# Designing an antibody Fv against a DUF3617 domain-containing protein

The site on this DUF3617 domain-containing protein from Sphingomonadales poses a problem of mixed chemistry. It is made of strands and neighbouring loops, where small polar side chains lie among glutamates, arginines and a scattering of hydrophobic residues. A binder has to cover this surface while accommodating charges of both signs and replacing the hydrogen bonds that polar groups would otherwise make with water. All structures and binding effects described here are computed, and none has been measured.

Target sequence: MRSLLLRAALGLGIGLAATAAASPETARDLSALSALDSGRWQIRDLDSGASQTLCVGDRRVLMQIRHGAAQCEWTVIRNEARQSTITYSCPNGSGRTAMRLETPRLAQIDSQGVLNGIPYGMRAEARRTGACR

Starting antibody Fv: VH: EVQLVESGGGLVQPGGSLRLSCAASGFTISDYAIHWVRQAPGKGLEWVAKIRLDGGFIYYADSVKGRFTISADTSKNTAYLQMNSLRAEDTAVYYCSRNLSPDSDYAFAYWGQGTLVTVSS VL: DIQMTQSPSSLSASVGDRVTITCRASQDIFESLAWYQQKPGKAPKLLIYSASTLQSGVPSRFSGSRSGTDFTLTISSLQPEDFATYYCQQTLQLPSITFGQGTKVEIK

Structure prediction before any mutation:
Amino acid sequence: MRSLLLRAALGLGIGLAATAAASPETARDLSALSALDSGRWQIRDLDSGASQTLCVGDRRVLMQIRHGAAQCEWTVIRNEARQSTITYSCPNGSGRTAMRLETPRLAQIDSQGVLNGIPYGMRAEARRTGACR
Amino acid sequence: EVQLVESGGGLVQPGGSLRLSCAASGFTISDYAIHWVRQAPGKGLEWVAKIRLDGGFIYYADSVKGRFTISADTSKNTAYLQMNSLRAEDTAVYYCSRNLSPDSDYAFAYWGQGTLVTVSS
Amino acid sequence: DIQMTQSPSSLSASVGDRVTITCRASQDIFESLAWYQQKPGKAPKLLIYSASTLQSGVPSRFSGSRSGTDFTLTISSLQPEDFATYYCQQTLQLPSITFGQGTKVEIK
Repeated sequence: MRSLLLRAALGLGIGLAATAAASPETARDLSALSALDSGRWQIRDLDSGASQTLCVGDRRVLMQIRHGAAQCEWTVIRNEARQSTITYSCPNGSGRTAMRLETPRLAQIDSQGVLNGIPYGMRAEARRTGACR
Repeated sequence: EVQLVESGGGLVQPGGSLRLSCAASGFTISDYAIHWVRQAPGKGLEWVAKIRLDGGFIYYADSVKGRFTISADTSKNTAYLQMNSLRAEDTAVYYCSRNLSPDSDYAFAYWGQGTLVTVSS
Repeated sequence: DIQMTQSPSSLSASVGDRVTITCRASQDIFESLAWYQQKPGKAPKLLIYSASTLQSGVPSRFSGSRSGTDFTLTISSLQPEDFATYYCQQTLQLPSITFGQGTKVEIK
């Protein structure tokens, strides 16, 4: 994998690690995101306890849950085997999502942003629960 | 190596039109975002427009929306800024710039030399 | 819209001084901020991106930091070639105002 080495931009003469940023069509190129299974996912907000279910064919929806299917422009901040972090600019707002892969069916999602002028924050557990119907 | 060369600036009357070109070399413009940034004499930097062909993202500053059109010709590896209904406040040096890498649009890493547009009666 | 407020608008300093320039975003932009240097008659030059990452070829006396929506560019020991105008830029969302107003660093 020949990602150029801008791994979260860390003054990073410290590490030997590689970093990358992505184009708008790069959801498939984010390592941790690409490792997730498609299917039916439950998204549980860890602060409120609220849950929602998503049918995930395109894993990109998990990185911009509050913005849904909006056409957002992504900028990759971190692209590692178990962590993907992006910022995004959408017609209805912008935000930042950090996703940590635990297994192909379990991830932790931390999203912050603005939707239709209203700030939001979401720490969530995403778990694949089955096939989409 | 990576180079951006602006051209097409000049003197024009209010209400007139100009088309600026940003000729790119050392990279393929369809892989990056191209921005236009202008600077009025003695003033700061003002972002004007952006095109990212991959994904079809085009944006304009409110001050030029409806009057300016950004476009690109991939066969010539060149971006354009069509400027219509020009006003005195459009007088500036116009730069084109490219983002840092194909997937990192958080910095303008490469800039051209700029081309001067003067709008005066 | 995201507005960037940069201060000071100008400052006078001597070679060897520590110089600090600040930029405040009107809303959270995370680490989506870049710093540029511009000398008269020249295009801007990228110094720092993603708030704190030094661009290749930029001297290590330049550094950037973030605290919430406040961003700081520091020149630890000013050199003769550092007399220039500096701009911050938010890179999170377009369009609207993306650059700060600039800070002119002048020789004392």

Numbering is sequential along each chain and follows no antibody scheme. In the starting model, heavy K50 and R52 form salt bridges with target E73, and heavy F57 rests against the same stretch. CDR-H3 runs beside target T75 to I77. Light F30 and E31 meet the region around target R96, and CDR-L3 lies near target T87 and S94. Each trial is made on the best design so far and compared with it.

## Trial 1: heavy D105N

Heavy D105N is predicted to be beneficial. The aspartate in CDR-H3 sits close to target E73, putting like charges together. Asparagine keeps the size but drops the charge, and its amide can donate hydrogen bonds. In a shifted pose it bonds to the backbone of target W74, while its own backbone bonds to target T75. Trading repulsion for hydrogen bonding probably explains the gain, and the edit is carried forward.

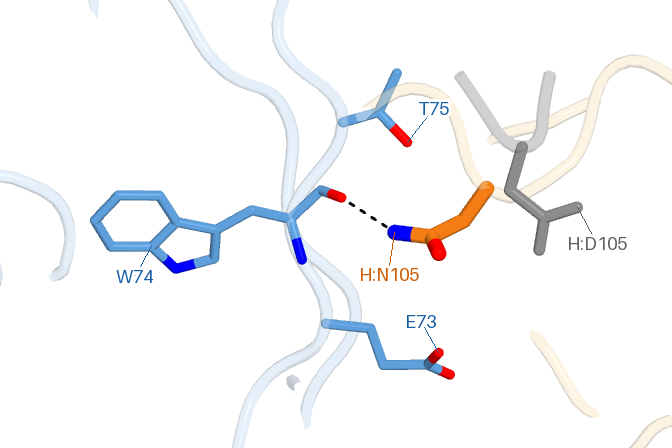
Heavy D105N beside target E73, W74 and T75, with the old side chain gray, the new one orange and target residues blue. In every panel, a dashed line is a polar contact in that particular model; the description keeps to bonds found in a majority of the models.

## Trial 2: heavy D103Y + Y106F

The CDR-H3 pair heavy D103Y + Y106F is predicted to be neutral. Heavy D103 has a salt bridge to target R28 and a main-chain hydrogen bond with target V76. Tyrosine gives up the salt bridge, lies against target T26 and V76, and preserves the main-chain bond. Heavy residue 106 only grazes target T75, with or without its hydroxyl. The salt bridge appears replaceable in this setting, but neither edit is kept.

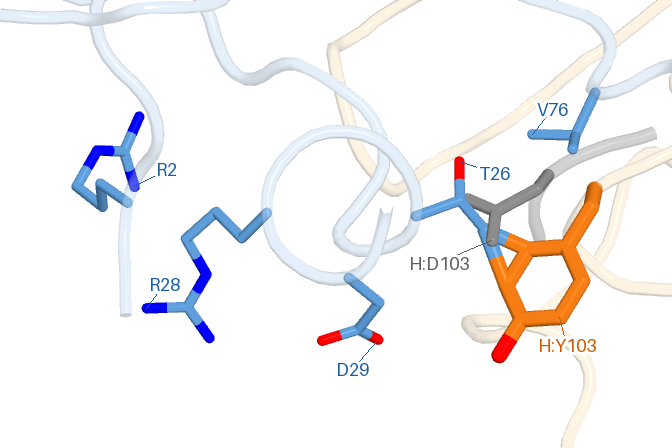
Heavy D103Y with target T26, R28 and V76.

## Trial 3: light E31I

Light E31I is expected to reduce affinity greatly. In CDR-L1, the glutamate lies against target I77 and R96 and forms a salt bridge with that arginine. Isoleucine offers hydrophobic surface but cannot pair with a charge, and the variant has no reliably modelled placement on the target. This lone edit shows that the position matters, most likely through the carboxylate and its reach. Light E31 stays.

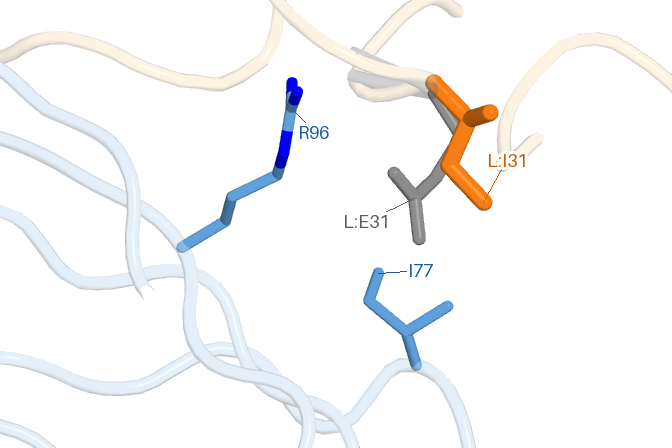
Light E31I with target I77 and R96.

## Trial 4: light Q93R

Affinity is expected to stay about the same with light Q93R. The CDR-L3 glutamine only brushes target S89 and S94. Arginine settles against target G93 without finding an acidic partner, the pose shifts, and heavy F57 loses contact with target C72. The position seems peripheral enough to accept a longer, charged side chain. The edit is not adopted.

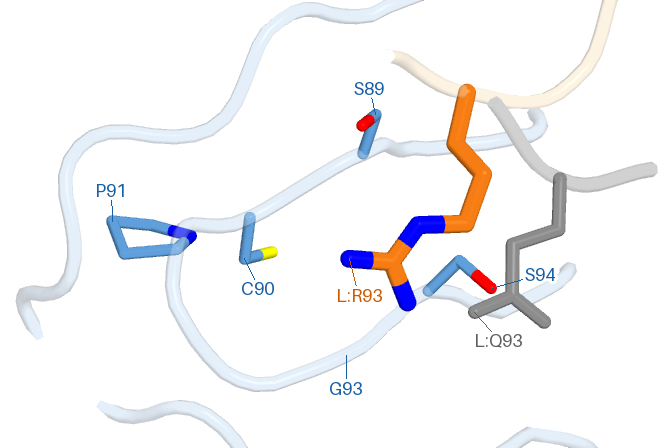
Light Q93R near target S89, G93 and S94.

## Trial 5: heavy D54W + G55N + F57N + light F30A

Combining heavy D54W + G55N + F57N with light F30A is predicted to be strongly deleterious. Beforehand, heavy D54 has no stable contact and heavy G55 skims target Q71. Heavy F57 covers target Q71 to E73, and light F30 covers target G95, R96 and Q112. The variant yields no dependable pose. Removing both aromatic rings is a plausible cause, although the other CDR-H2 edits may contribute. All are discarded.

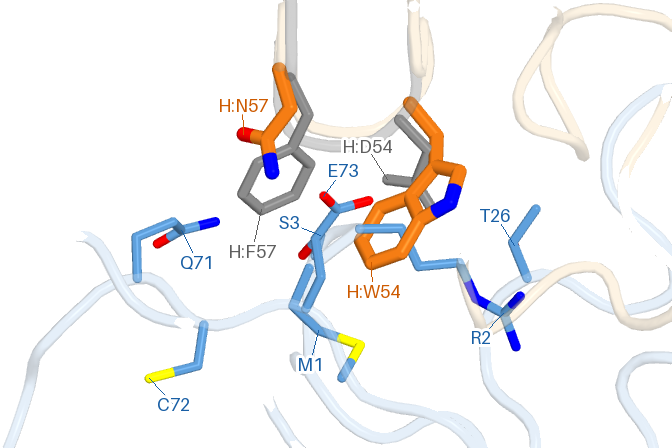
Heavy D54W and F57N near target T26, Q71, C72 and E73, with the variant laid onto the earlier design's pose.

## Trial 6: light I97L

Light I97L is predicted to be neutral. Neither side chain makes a lasting target contact from this CDR-L3 position, and the swap preserves size and hydrophobicity. The best design so far is unchanged.

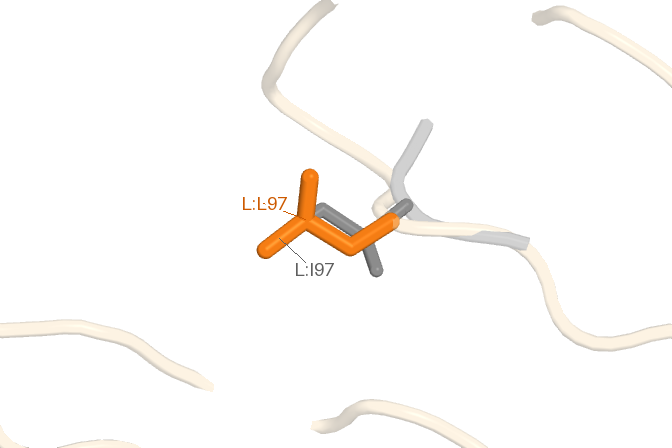
Light I97L, with no target residue close enough to be drawn.

## Trial 7: heavy N105E + light E31D

A large reduction in affinity is expected from heavy N105E + light E31D. The Fv takes a different pose, in which heavy residue 105 has left target W74 and T75 and sits against target L106, near the like charge of target E102. Light D31 holds no steady contact, so the salt bridge to target R96 is gone. Restoring an acid in CDR-H3 and shortening the one in CDR-L1 could each do harm, and this trial cannot separate them. Both are dropped.

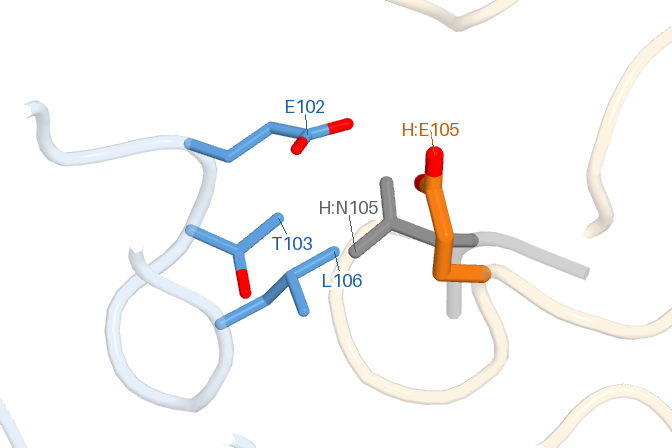
Heavy N105E with target E102, T103 and L106, with the old binder laid onto the new pose.

## Trial 8: heavy D54N + F57L + P102Q + N105D

Heavy D54N + F57L + P102Q + N105D is predicted to be highly deleterious, and no pose can be assigned with confidence. Heavy D54 has no stable contact to lose, and heavy P102 only grazes target R28, though proline may also shape CDR-H3. Leucine replaces the ring lying on target Q71 to E73, while N105D reverses the gain of trial 1. These two are the likeliest causes, but their shares are unknown. The variant is set aside.

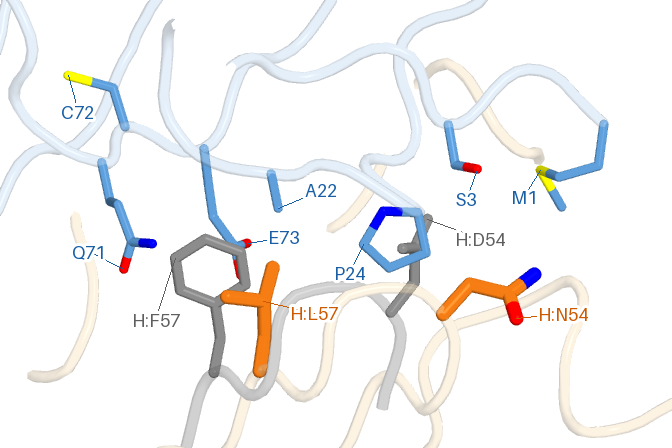
Heavy F57L and D54N near target P24, Q71, C72 and E73.

## Trial 9: heavy D103T

The prediction for heavy D103T is neutral. Threonine loses the salt bridge to target R28 but, in a shifted pose, retains both the packing and the main-chain hydrogen bond with target V76. Together with trial 2, this suggests that the charge here is dispensable while the backbone pairing holds. Aspartate remains in the design.

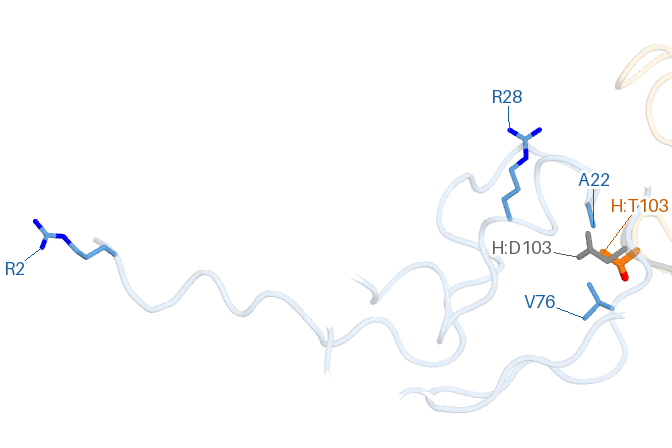
Heavy D103T with target R28 and V76.

## Trial 10: heavy D54G + G55R + D103F + light F30Y

Heavy D54G + G55R + D103F with light F30Y is expected to reduce affinity sharply. As the pose shifts, heavy G54 brushes target E25, and heavy R55 and R52 form salt bridges to it. Light Y30 keeps the old ring's contacts and adds target T87, to which light S32 now hydrogen bonds.

Against these gains, heavy R55 approaches the like charge of target R60, and heavy F57 leaves target C72. Heavy F103 moves onto target E25 and T26, losing its bonds to target R28 and V76. Those costs may outweigh the new contacts, but no single edit can be blamed, and none is kept.

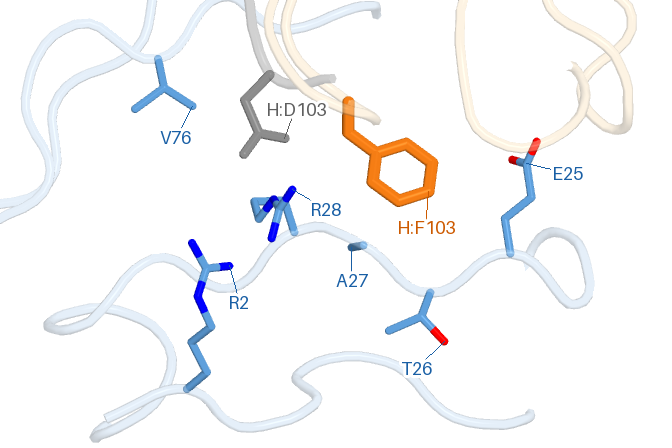
Heavy D103F with target E25, T26, R28 and V76.

## Trial 11: heavy D54A + G55R

Little change in affinity is expected from heavy D54A + G55R. Alanine, replacing a residue with no steady contact, just reaches target S23. Arginine lies against target E25 without a salt bridge, where glycine only skims target Q71, and heavy F57 again loses target C72. Heavy R55 is tolerated here, so it is unlikely to explain trial 10 by itself. The pair is not carried forward.

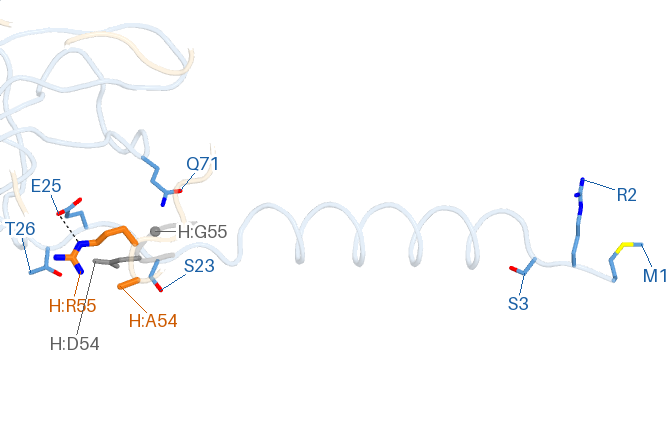
Heavy G55R and D54A near target S23, E25 and Q71.

## Trial 12: heavy D54R + light T91L + Q93R + I97L

Heavy D54R together with light T91L + Q93R + I97L is expected to enhance affinity. The edited residues' contacts do little to explain why. Heavy residue 54 and light residue 97 still have no steady partner, light L91 newly grazes target S89, and light R93 brushes target S94 and V114.

More happens elsewhere as the pose shifts. Heavy R52 adds packing against target E73, and heavy L100 and Y106 reach target P24. Heavy F57 leaves target C72, and heavy D103 loses its packing on target R28 and its main-chain bond with target V76. Light Q93R and I97L are each predicted to be neutral alone, which points to the other edits or to the combination. All four enter the best design so far.

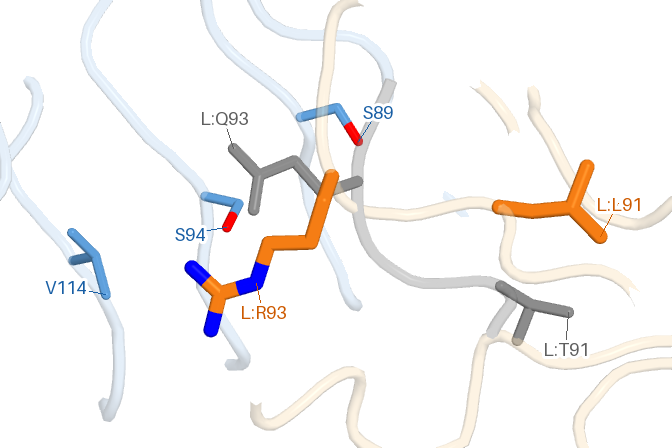
Light Q93R and T91L with target S89, S94 and V114.

## Trial 13: heavy R52K

Heavy R52K is predicted to have a neutral effect. Lysine keeps the salt bridge from CDR-H2 to target E73 but lacks arginine's additional packing against it. The positive charge seems to matter more than the shape carrying it. Arginine is retained.

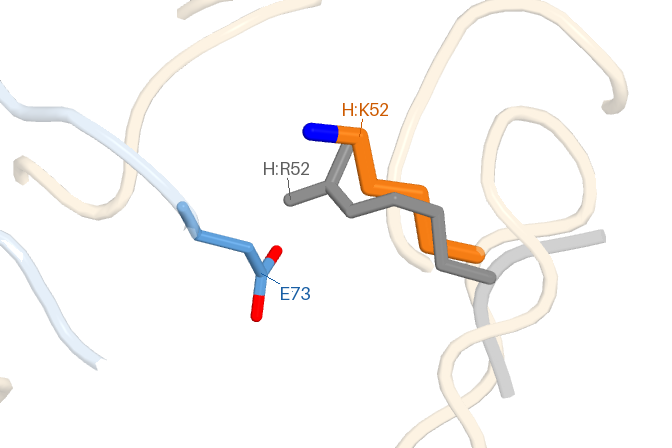
Heavy R52K with target E73.

## Trial 14: heavy D103Y + light R93T

For heavy D103Y + light R93T, the prediction is strongly deleterious. The Fv adopts a different pose. Where heavy D103 rests on target T26, tyrosine also reaches target R60 and makes a main-chain hydrogen bond with target W74. Light T93 loses the arginine's slight contact with target S94 and V114. Heavy D103Y is tolerated in trial 2, so the loss may come from the light edit, the combination or the changed background. Neither edit is adopted.

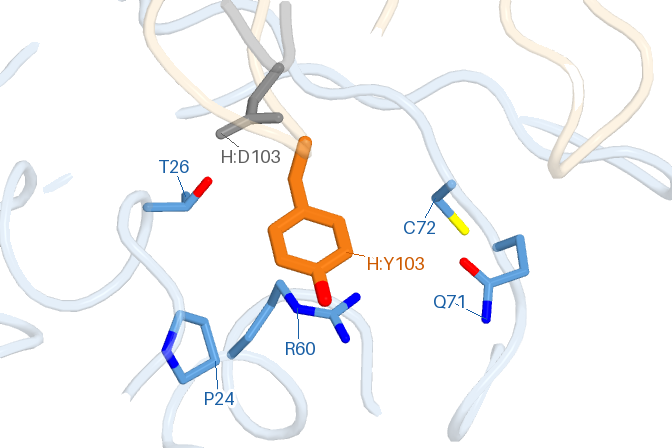
Heavy D103Y with target P24, T26 and R60.

## Trial 15: heavy G56A + Y106P

Heavy G56A + Y106P is predicted to be beneficial. Heavy residue 56 has no steady target contact before or after. Heavy Y106 lies against target P24, T75 and V76 and hydrogen bonds to the backbone of target E25 and V76, whereas proline touches only target T75. Heavy R52 and L100 also lose their packing on target E73 and P24, respectively, and heavy N105 loses its backbone bond to target T75.

In exchange, heavy S104 settles against target V76 and pairs with its main chain. Proline may restrain CDR-H3 in a shape suited to that pairing, and alanine may stiffen CDR-H2, but neither is tested alone. Both edits are carried forward.

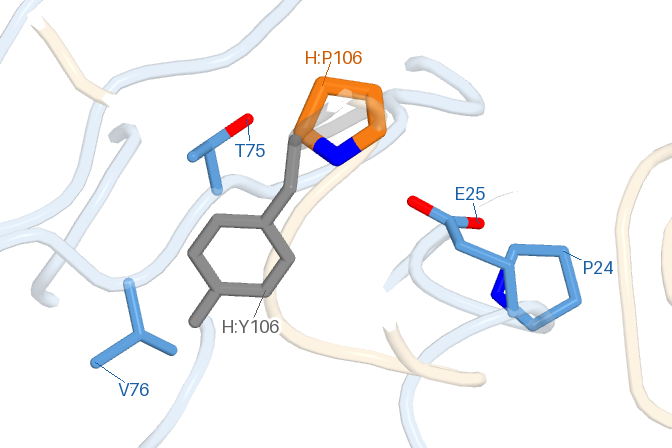
Heavy Y106P with target P24, E25, T75 and V76.

## Trial 16: heavy S104Y + light E31S + R93D + L94G

Heavy S104Y with light E31S + R93D + L94G is expected to reduce affinity. In a shifted pose, heavy Y104 lies on target E25 and V76 and hydrogen bonds to target N79, while the main-chain bond with target V76 passes to heavy D103. Light D93 bonds to target S94, and light G94 trades packing on target S89 for a backbone bond. Heavy F57 regains target C72, and light L92 gains target T87.

However, light S31 loses the contacts with target I77 and R96, light F30 and S32 leave target T87, and light L92 loses its backbone bond to target S89. The missing salt bridge fits trials 3 and 7, although it is not isolated here. The variant is rejected.

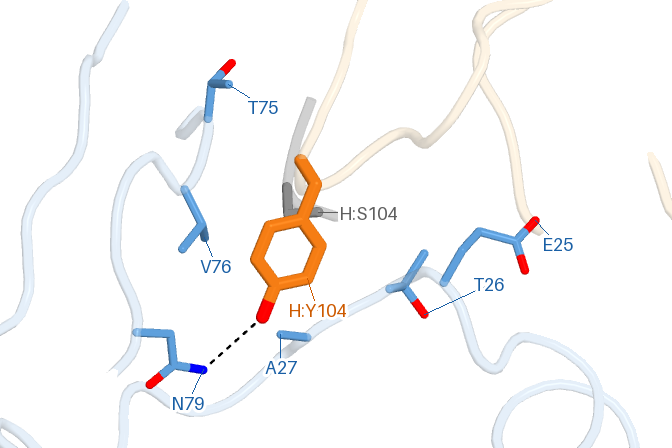
Heavy S104Y with target E25, V76 and N79.

## The final design

The best design overall comes from trial 15 and carries heavy D54R + G56A + D105N + Y106P and light T91L + Q93R + I97L. It is predicted to be far better than the start, with a confidently modelled interface.

Final antibody Fv: VH: EVQLVESGGGLVQPGGSLRLSCAASGFTISDYAIHWVRQAPGKGLEWVAKIRLRGAFIYYADSVKGRFTISADTSKNTAYLQMNSLRAEDTAVYYCSRNLSPDSNPAFAYWGQGTLVTVSS VL: DIQMTQSPSSLSASVGDRVTITCRASQDIFESLAWYQQKPGKAPKLLIYSASTLQSGVPSRFSGSRSGTDFTLTISSLQPEDFATYYCQQLLRLPSLTFGQGTKVEIK

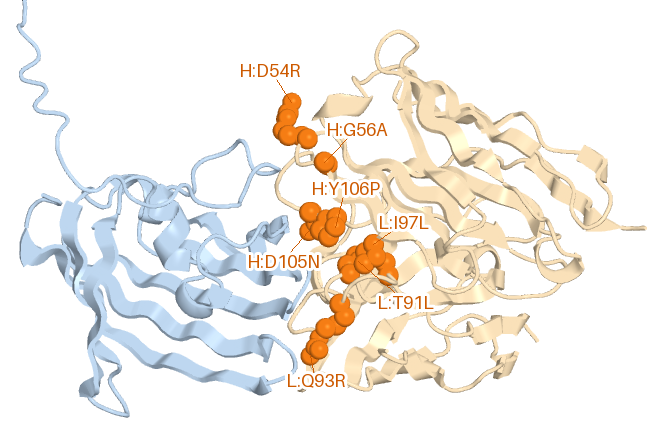
The final complex, with the target pale blue, the binder pale orange and side chains that differ from the start as orange spheres.

## What this target wants from a binder

The predictions favor matching the charges at target E73 and R96. Heavy K50 and R52 pair with target E73, and lysine also serves at heavy position 52. Nearby heavy position 105 favors a neutral amide over an acid. Light E31 pairs with target R96, and every variant replacing it is predicted to be worse, though only isoleucine is tested alone.

The models also favor phenylalanine at heavy 57, over target Q71 and E73, and at light 30, over target T87, G95, R96 and Q112. The evidence for both comes from contacts and combined edits. Along the strands, the favored design pairs the backbone of heavy S104 with target V76 and sets heavy P106 against target T75. Light S32 hydrogen bonds to target T87, and light L92 and L94 engage target S89.

Heavy 54, 55 and 103 and light 93 and 97 tolerate some variation, depending on their background. The predictions argue against shortening or neutralizing light E31, returning an acid to heavy 105, and stripping out the aromatic rings. They also caution against judging an edit by added contacts alone, since new salt bridges and hydrogen bonds can accompany a poorer predicted fit across the site.